# A minibinder against a Bacillota ADP-ribose pyrophosphatase

The binder covers a surface of this ADP-ribose pyrophosphatase made of a short helix near the N-terminus, the extended strand that follows it, and a neighbouring patch of aromatic and aliphatic side chains. Every structure and binding effect described here is computed, and none is measured.

Target sequence: MGNYSMSNLINLVGHLPSAGVIIVDEKNRVLLQLRTDNNKWSIPGGAMVLGETTEEAAKREVFEETNLVVEELSLFNVYSGEEQHWIYPDGNEVYFISIVYITNRFSGTVKVDGIEGKELKFFDINNLPKEITPCNKPILSDLKNRLVHNF

Starting binder, 74 residues: MSENGLSPEQLRLFRRGNREYRAELEEGLRDPAFVAELRRRARPADNPDELVVTVSRAFPEGGFLFTATIRLPR

Predicted complex (target, then binder):
Amino acid sequence: MGNYSMSNLINLVGHLPSAGVIIVDEKNRVLLQLRTDNNKWSIPGGAMVLGETTEEAAKREVFEETNLVVEELSLFNVYSGEEQHWIYPDGNEVYFISIVYITNRFSGTVKVDGIEGKELKFFDINNLPKEITPCNKPILSDLKNRLVHNF
Amino acid sequence: MSENGLSPEQLRLFRRGNREYRAELEEGLRDPAFVAELRRRARPADNPDELVVTVSRAFPEGGFLFTATIRLPR
Repeated sequence: MGNYSMSNLINLVGHLPSAGVIIVDEKNRVLLQLRTDNNKWSIPGGAMVLGETTEEAAKREVFEETNLVVEELSLFNVYSGEEQHWIYPDGNEVYFISIVYITNRFSGTVKVDGIEGKELKFFDINNLPKEITPCNKPILSDLKNRLVHNF
Repeated sequence: MSENGLSPEQLRLFRRGNREYRAELEEGLRDPAFVAELRRRARPADNPDELVVTVSRAFPEGGFLFTATIRLPR
């Protein structure tokens, strides 16, 4: 490889399947988590573990992050491509494949896990917080549009 | 989702997998047999003096697939 720097020859990108849940209460409020690491709001969710279905991953992540048990998950949408592209400060690059479910069937008492999130809150869909995790912006935009059109 | 969908432990695994796979590829590019294999699979790049090849490696513990695009001189 002559005079070329080896790092310049390799463009390395991670791909990560993940699953999350839009949890909506009877007042059309959506549950969001304030992340410890970036102080931005996101739906509950995270990376899949080998062998899980996307629904199993979604339920597990919700329970781990919020202490809620969700049921009757309906597929909301799948997000991929440039809107799911993230470059971490250390230069690591990832494209998420985000499978998003929606439900209004949940039980239990919301409890912050303290490790990944520092606050959980239901927000009115017409009064969402300004600081939303970038990968979640298209999700919440679509949710807002669906709730308006499906009434 | 922590840090765009990764927990602190998953982010640690992601960073480790990235470092390990990059190091493997860099070492492999010093091996003529590995480079010959890559050249067999490579396609013309946009730059006419270069070839491009894509390789991937899964890191099952963290649920990651890493994809590397490698440029080789023609």

In the starting model, the binder's second strand pairs with the target's backbone from Leu9 to His15. The binder's first helix lies across target Met6, Ile10 and Leu12 and reaches Tyr88, Asn92 and Val94, while its N-terminal loop runs past target Trp86 and Phe96. Each variant is built on the best design so far, called the parent, and compared with it. Changes always refer to binder residues.

## F14Y

If the binder is given F14Y, it is predicted to bind the target worse. Phe14, in the first helix, sits against target Gly14, Tyr88, Asn92 and Val94. The tyrosine variant yields no reliable model of the complex, so its contacts are unknown. The site may lack room for the added hydroxyl, and the parent keeps phenylalanine.

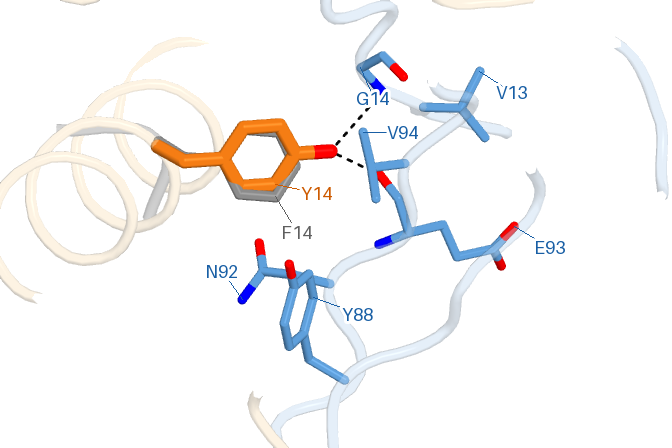
F14Y beside target Gly14, Tyr88, Asn92 and Val94, with the old side chain in gray, the new one in orange and target residues in blue. These views use one predicted model apiece and draw its polar contacts as dashes; the text follows the consensus of the predictions, so the two can differ.

## L25F

For binding to the target, L25F is predicted to be harmful. Leu25, further along the same helix, rests on target Ile10. With phenylalanine, the binder cannot be placed on the target with confidence. A rigid ring may fit poorly where a smaller aliphatic side chain serves, and the change is dropped.

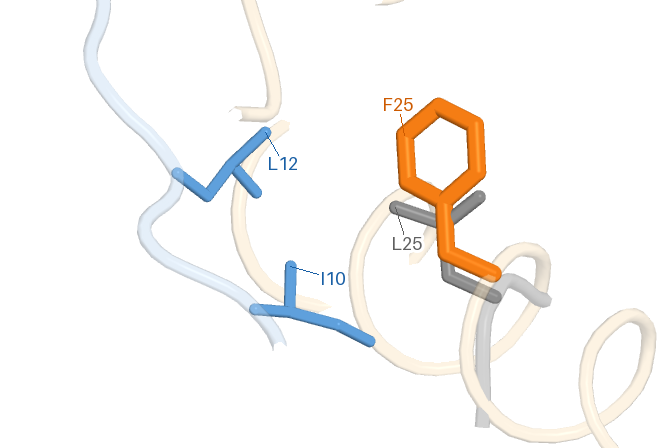
L25F with target Ile10 and Leu12.

## L65F

Carrying L65F, the binder is greatly improved in predicted binding relative to the parent. Leu65, in the second strand, contributes only backbone hydrogen bonding with target His15. Phenylalanine keeps that pairing and also lays its side chain against the histidine. Nearby, binder Phe66 gains contact with target Val13, and binder Thr67 with His15. The broad ring probably covers surface that leucine leaves unused and helps seat the strand. This variant becomes the parent.

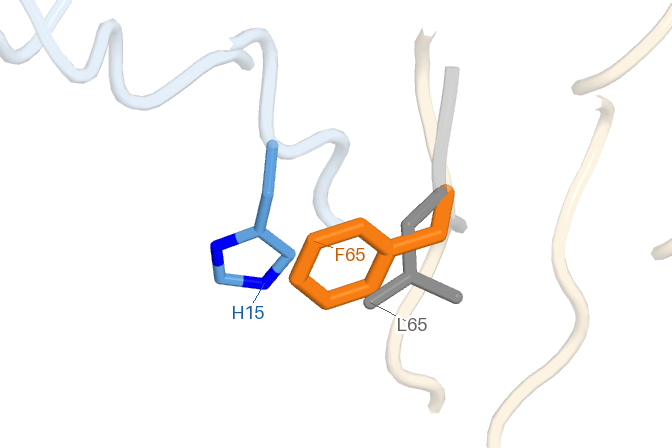
L65F with target His15.

## F14L and V55T

Given F14L and V55T together, the binder is predicted to bind better. Leu14 retains the contacts with target Tyr88, Asn92 and Val94, giving up the one with Gly14. Position 55, in the first strand, has no lasting contact with the target as either valine or threonine.

Elsewhere, binder Phe65 now reaches target Pro17 and Ile97, and binder Ala68 meets target Leu12, while binder Leu6 leaves target Leu16. A smaller residue at 14 may let the binder settle closer, which would fit the tyrosine result, but neither change is tested alone. Both are carried forward.

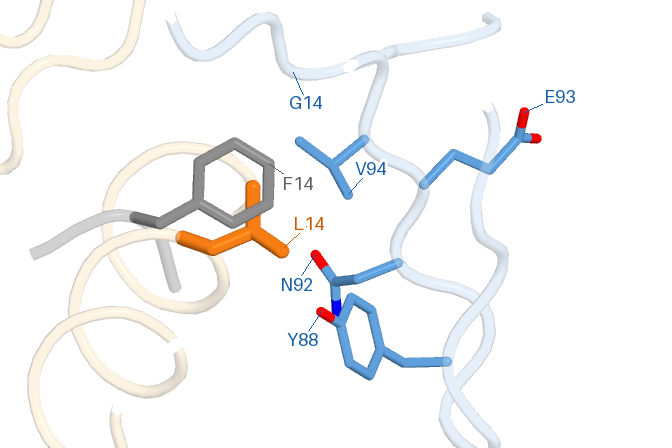
F14L with target Gly14, Tyr88, Asn92 and Val94.

## F65N

The predicted effect of F65N on binding is very harmful. Asparagine preserves the backbone pairing with target His15 but loses the ring's packing against His15, Pro17 and Ile97. Binder Thr67 also comes away from His15. A short polar amide seems unable to cover this largely nonpolar patch, so Phe65 stays.

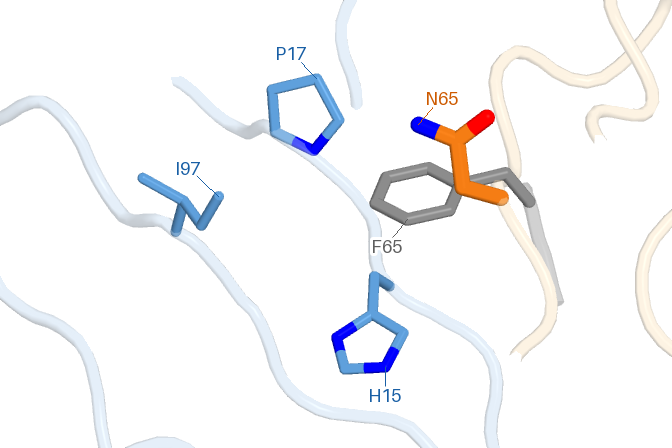
F65N with target His15, Pro17 and Ile97.

## L29Q and F65L

With L29Q and F65L, the binder is expected to be severely impaired relative to the parent. Leu29, in the first helix, touches target Met6 and Ile10. Glutamine stays on Met6 and hydrogen-bonds to its backbone, but loses Ile10. Leucine at 65 keeps only the backbone pairing with target His15.

Binder Glu26 and Thr67 lose their packing on target Met6 and His15 respectively, and binder Arg71 loses its hydrogen bond to target Asn8. A new backbone hydrogen bond from binder Glu3 to target Asn38 does not compensate. The earlier results at 65 suggest that removing the ring could explain much of the drop, leaving the effect of L29Q uncertain. Neither change is kept.

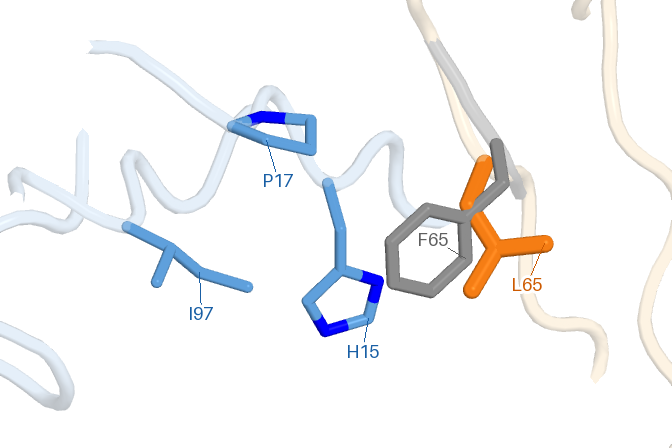
F65L with target His15, Pro17 and Ile97.

## Y21F and I70E

If the binder receives Y21F and I70E, it is expected to bind worse. Position 21, in the first helix, contacts target Leu12 with or without its hydroxyl. Position 70, in the second strand, only grazes target Leu9 and Ile10 as either residue. The visible loss is at binder Arg22, which gives up its hydrogen bond to the backbone of target Ser7 and its contact with Leu12. A charge at 70 might disturb the binder's own packing, but the contacts do not show which change is responsible. The parent stands.

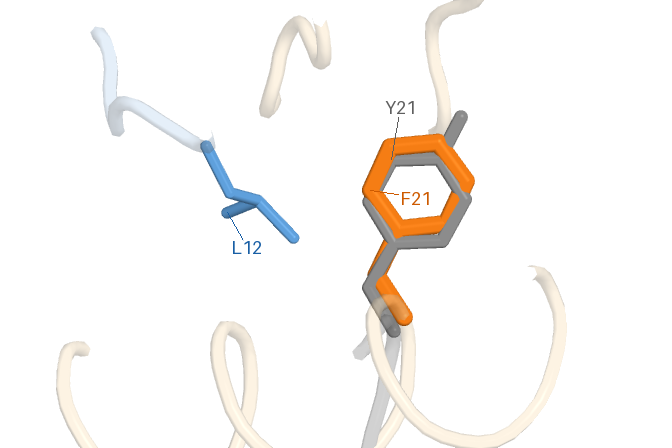
Y21F with target Leu12.

## L6V and T69Q

For binding, the combination of L6V and T69Q is computed to be very harmful. Leu6, in the N-terminal loop, spans target Tyr88 and Phe96, whereas the shorter valine reaches only Phe96. Position 69, in the second strand, keeps its backbone pairing with target Asn11. The loop picks up other contacts, binder Ser2 with target Asp37 and binder Glu3 with target Trp86.

Poorer coverage of the aromatic patch could contribute to the loss, as could replacing threonine, a residue well suited to strands. The effects cannot be separated, and both changes are discarded.

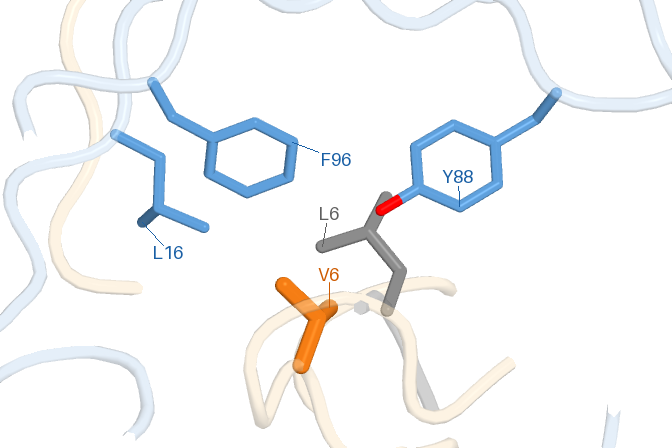
L6V with target Leu16, Tyr88 and Phe96.

## R22V

Carrying R22V, the binder is weaker than the parent in predicted binding. Arg22 reaches from the first helix to hydrogen-bond with the backbone of target Ser7 and Ile10, and also lies against Ser7 and Leu12. Valine retains only the Leu12 contact, and binder Ala68 loses its own contact with that residue. Arginine's length and hydrogen-bond donors appear to secure this stretch of target backbone in a way valine cannot, so Arg22 remains.

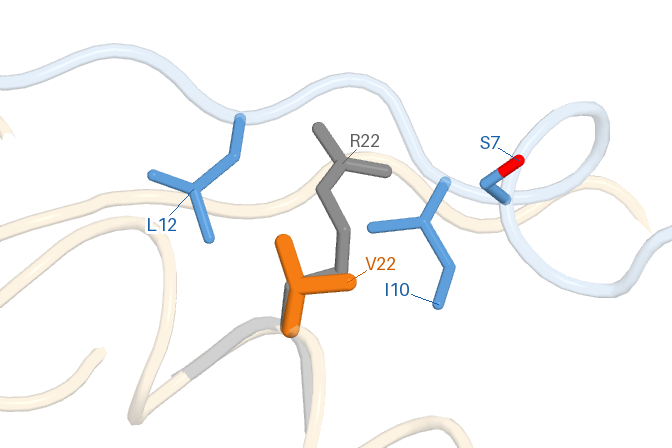
R22V with target Ser7, Ile10 and Leu12.

## E3L

Given E3L, the binder is predicted to bind about as well as the parent. Glu3, in the N-terminal loop, leans on target Tyr88. With leucine, that contact gives way to a hydrogen bond from the binder's backbone to target Asn38. The loop seems able to trade one light contact for another, and the change is not adopted.

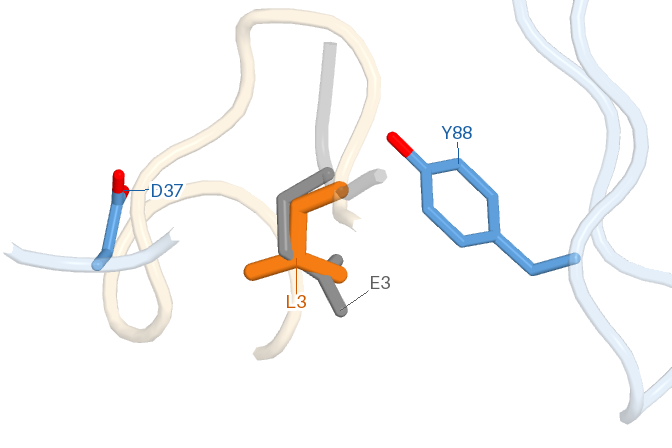
E3L with target Asp37 and Tyr88.

## R71M

For predicted binding, R71M is essentially inconsequential. Arg71, in the second strand, pairs through its backbone with target Leu9 and donates a hydrogen bond to the backbone of Asn8. Methionine keeps the pairing and loses the Asn8 bond, while binder Glu3 gains a backbone hydrogen bond to target Asn38. The arginine side chain apparently adds little, though the parent retains it.

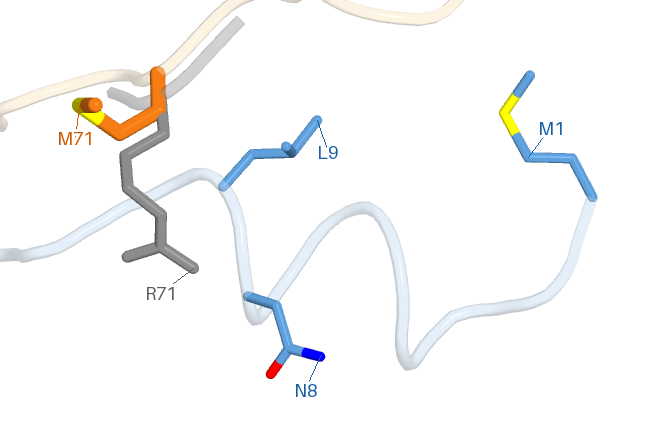
R71M with target Asn8 and Leu9.

## N18I and F65T

With N18I and F65T, the binder is impaired in modelled binding relative to the parent. Isoleucine at 18, in the first helix, still touches target Leu12 and Asn92 but cannot make asparagine's hydrogen bond to Asn92. Threonine at 65 maintains the backbone pairing while losing the packing on target His15, Pro17 and Ile97. Binder Phe66 and Thr67 also lose their packing on target Val13 and His15 respectively.

The result agrees with the other replacements of Phe65, although the drop is smaller and the share due to N18I is unknown. Neither change goes forward.

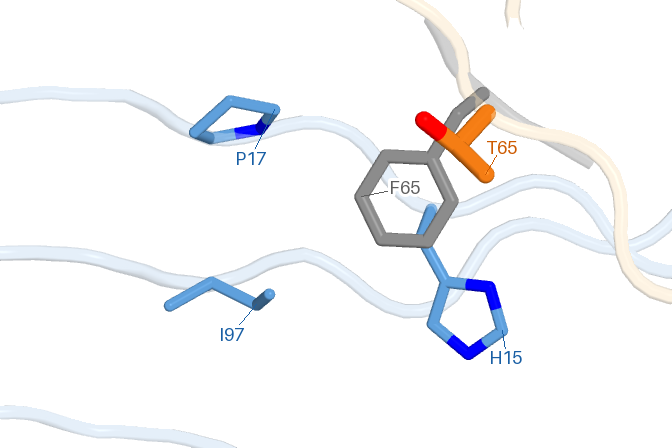
F65T with target His15, Pro17 and Ile97.

## S2P

If the binder is given S2P, its binding is expected to stay about the same. Ser2 rests against target Trp86, which proline only brushes. So close to the chain's end, neither this contact nor proline's restriction of the backbone seems to matter much. The parent keeps serine.

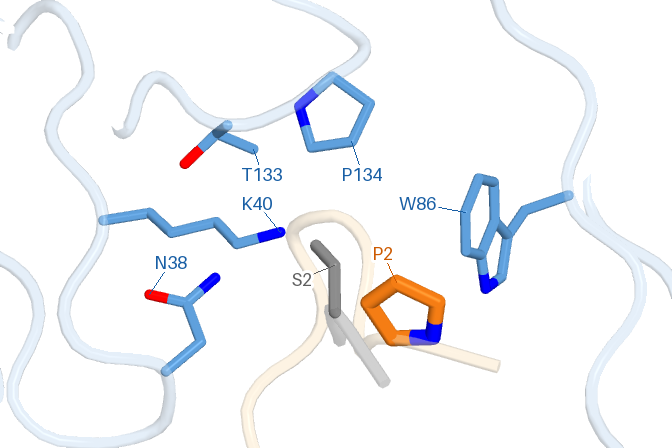
S2P with target Trp86 and nearby Asn38, Lys40, Thr133 and Pro134.

## N4G

For binding to the target, N4G is predicted to be beneficial. Asn4, in the N-terminal loop, contacts target Trp86, Phe96 and Pro134, while glycine makes only glancing contact with Trp86, Tyr88 and Phe96. The gains are at its neighbours. Binder Glu3 settles on Trp86, and binder Leu6 adds a backbone hydrogen bond to Tyr88 and packing against target Val94. Glycine's small size and backbone freedom plausibly let the loop follow the surface more closely. This variant becomes the parent.

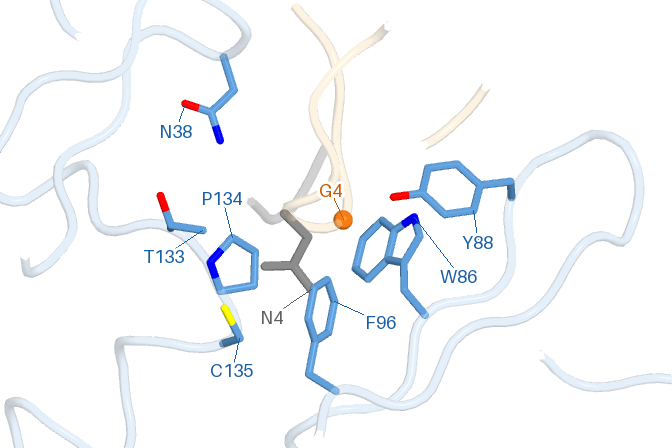
N4G with target Trp86, Tyr88, Phe96 and Pro134.

## A68Y

Carrying A68Y, the binder is expected to bind far more poorly than the parent. Ala68, in the second strand, sets its methyl group against target Leu12, which the binder's first helix also covers. The tyrosine variant gives no trustworthy bound structure. Crowding in this enclosed spot is a reasonable guess, and alanine stays.

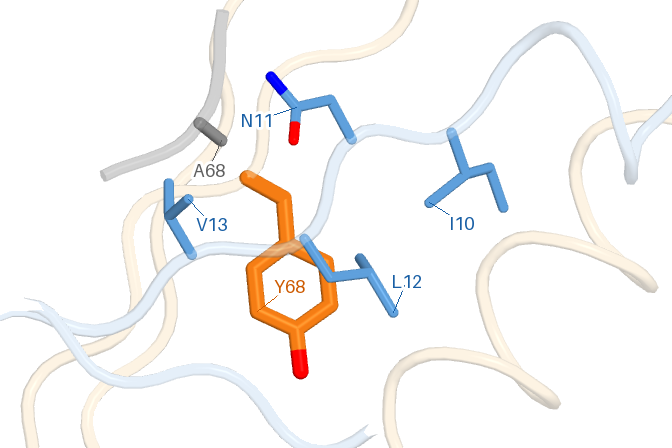
A68Y with target Ile10, Asn11, Leu12 and Val13.

## R71E

Given R71E, the binder is predicted to bind much as the parent does. Glutamate loses the hydrogen bond to the backbone of target Asn8 but preserves the strand pairing with Leu9. With positive, neutral and negative side chains faring alike, position 71 seems to contribute mainly through its backbone. The change is not kept.

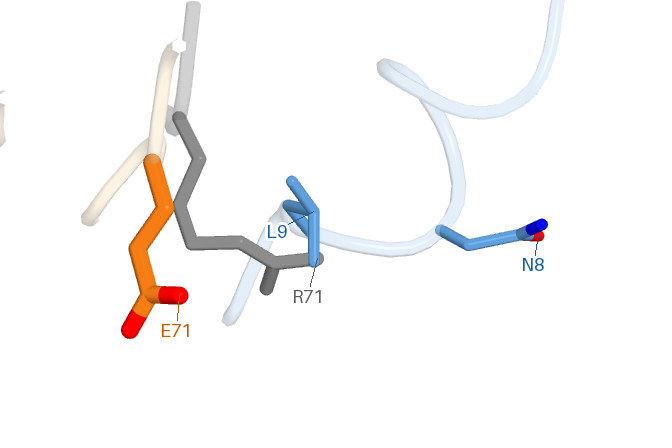
R71E with target Asn8 and Leu9.

## The final design

The best design carries N4G, F14L, V55T and L65F. It is predicted to bind far better than the starting binder, and its interface is modelled with confidence.

Final binder: MSEGGLSPEQLRLLRRGNREYRAELEEGLRDPAFVAELRRRARPADNPDELVVTTSRAFPEGGFFFTATIRLPR

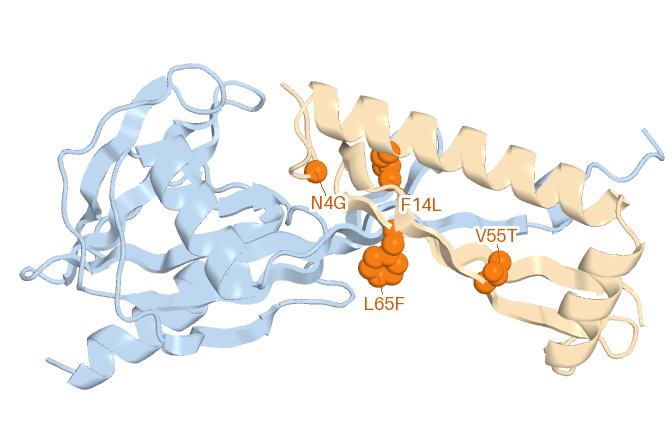
The final complex, with the target in pale blue, the binder in pale orange and the side chains that differ from the start as orange spheres.

## What this target wants from a binder

The predictions favor a strand that pairs with target Leu9, Asn11, Val13 and His15 through binder positions 71, 69, 67 and 65. The clearest side-chain preference is phenylalanine at 65, covering target His15, Pro17 and Ile97. Every variant that replaces it with something smaller fares worse. Position 68 favors a small residue against target Leu12, while 71 tolerates either charge.

Along the helix, the predictions favor leucine over phenylalanine at 25, against target Ile10, and a long hydrogen-bond donor such as arginine at 22, for the backbone of target Ser7 and Ile10. Leucine at 14, tested only alongside V55T, suits the site formed by target Tyr88, Asn92 and Val94. Binder Asn18, Tyr21 and Leu29 are sensible to retain, though the evidence for each comes from paired changes.

In the N-terminal loop, the favored arrangement is glycine at 4 with leucine at 6 lying on target Tyr88, Val94 and Phe96, while positions 2 and 3 tolerate the changes tried. The changes to avoid are tyrosine at 14 or 68, phenylalanine at 25, a short nonpolar residue at 22, and loss of the ring at 65.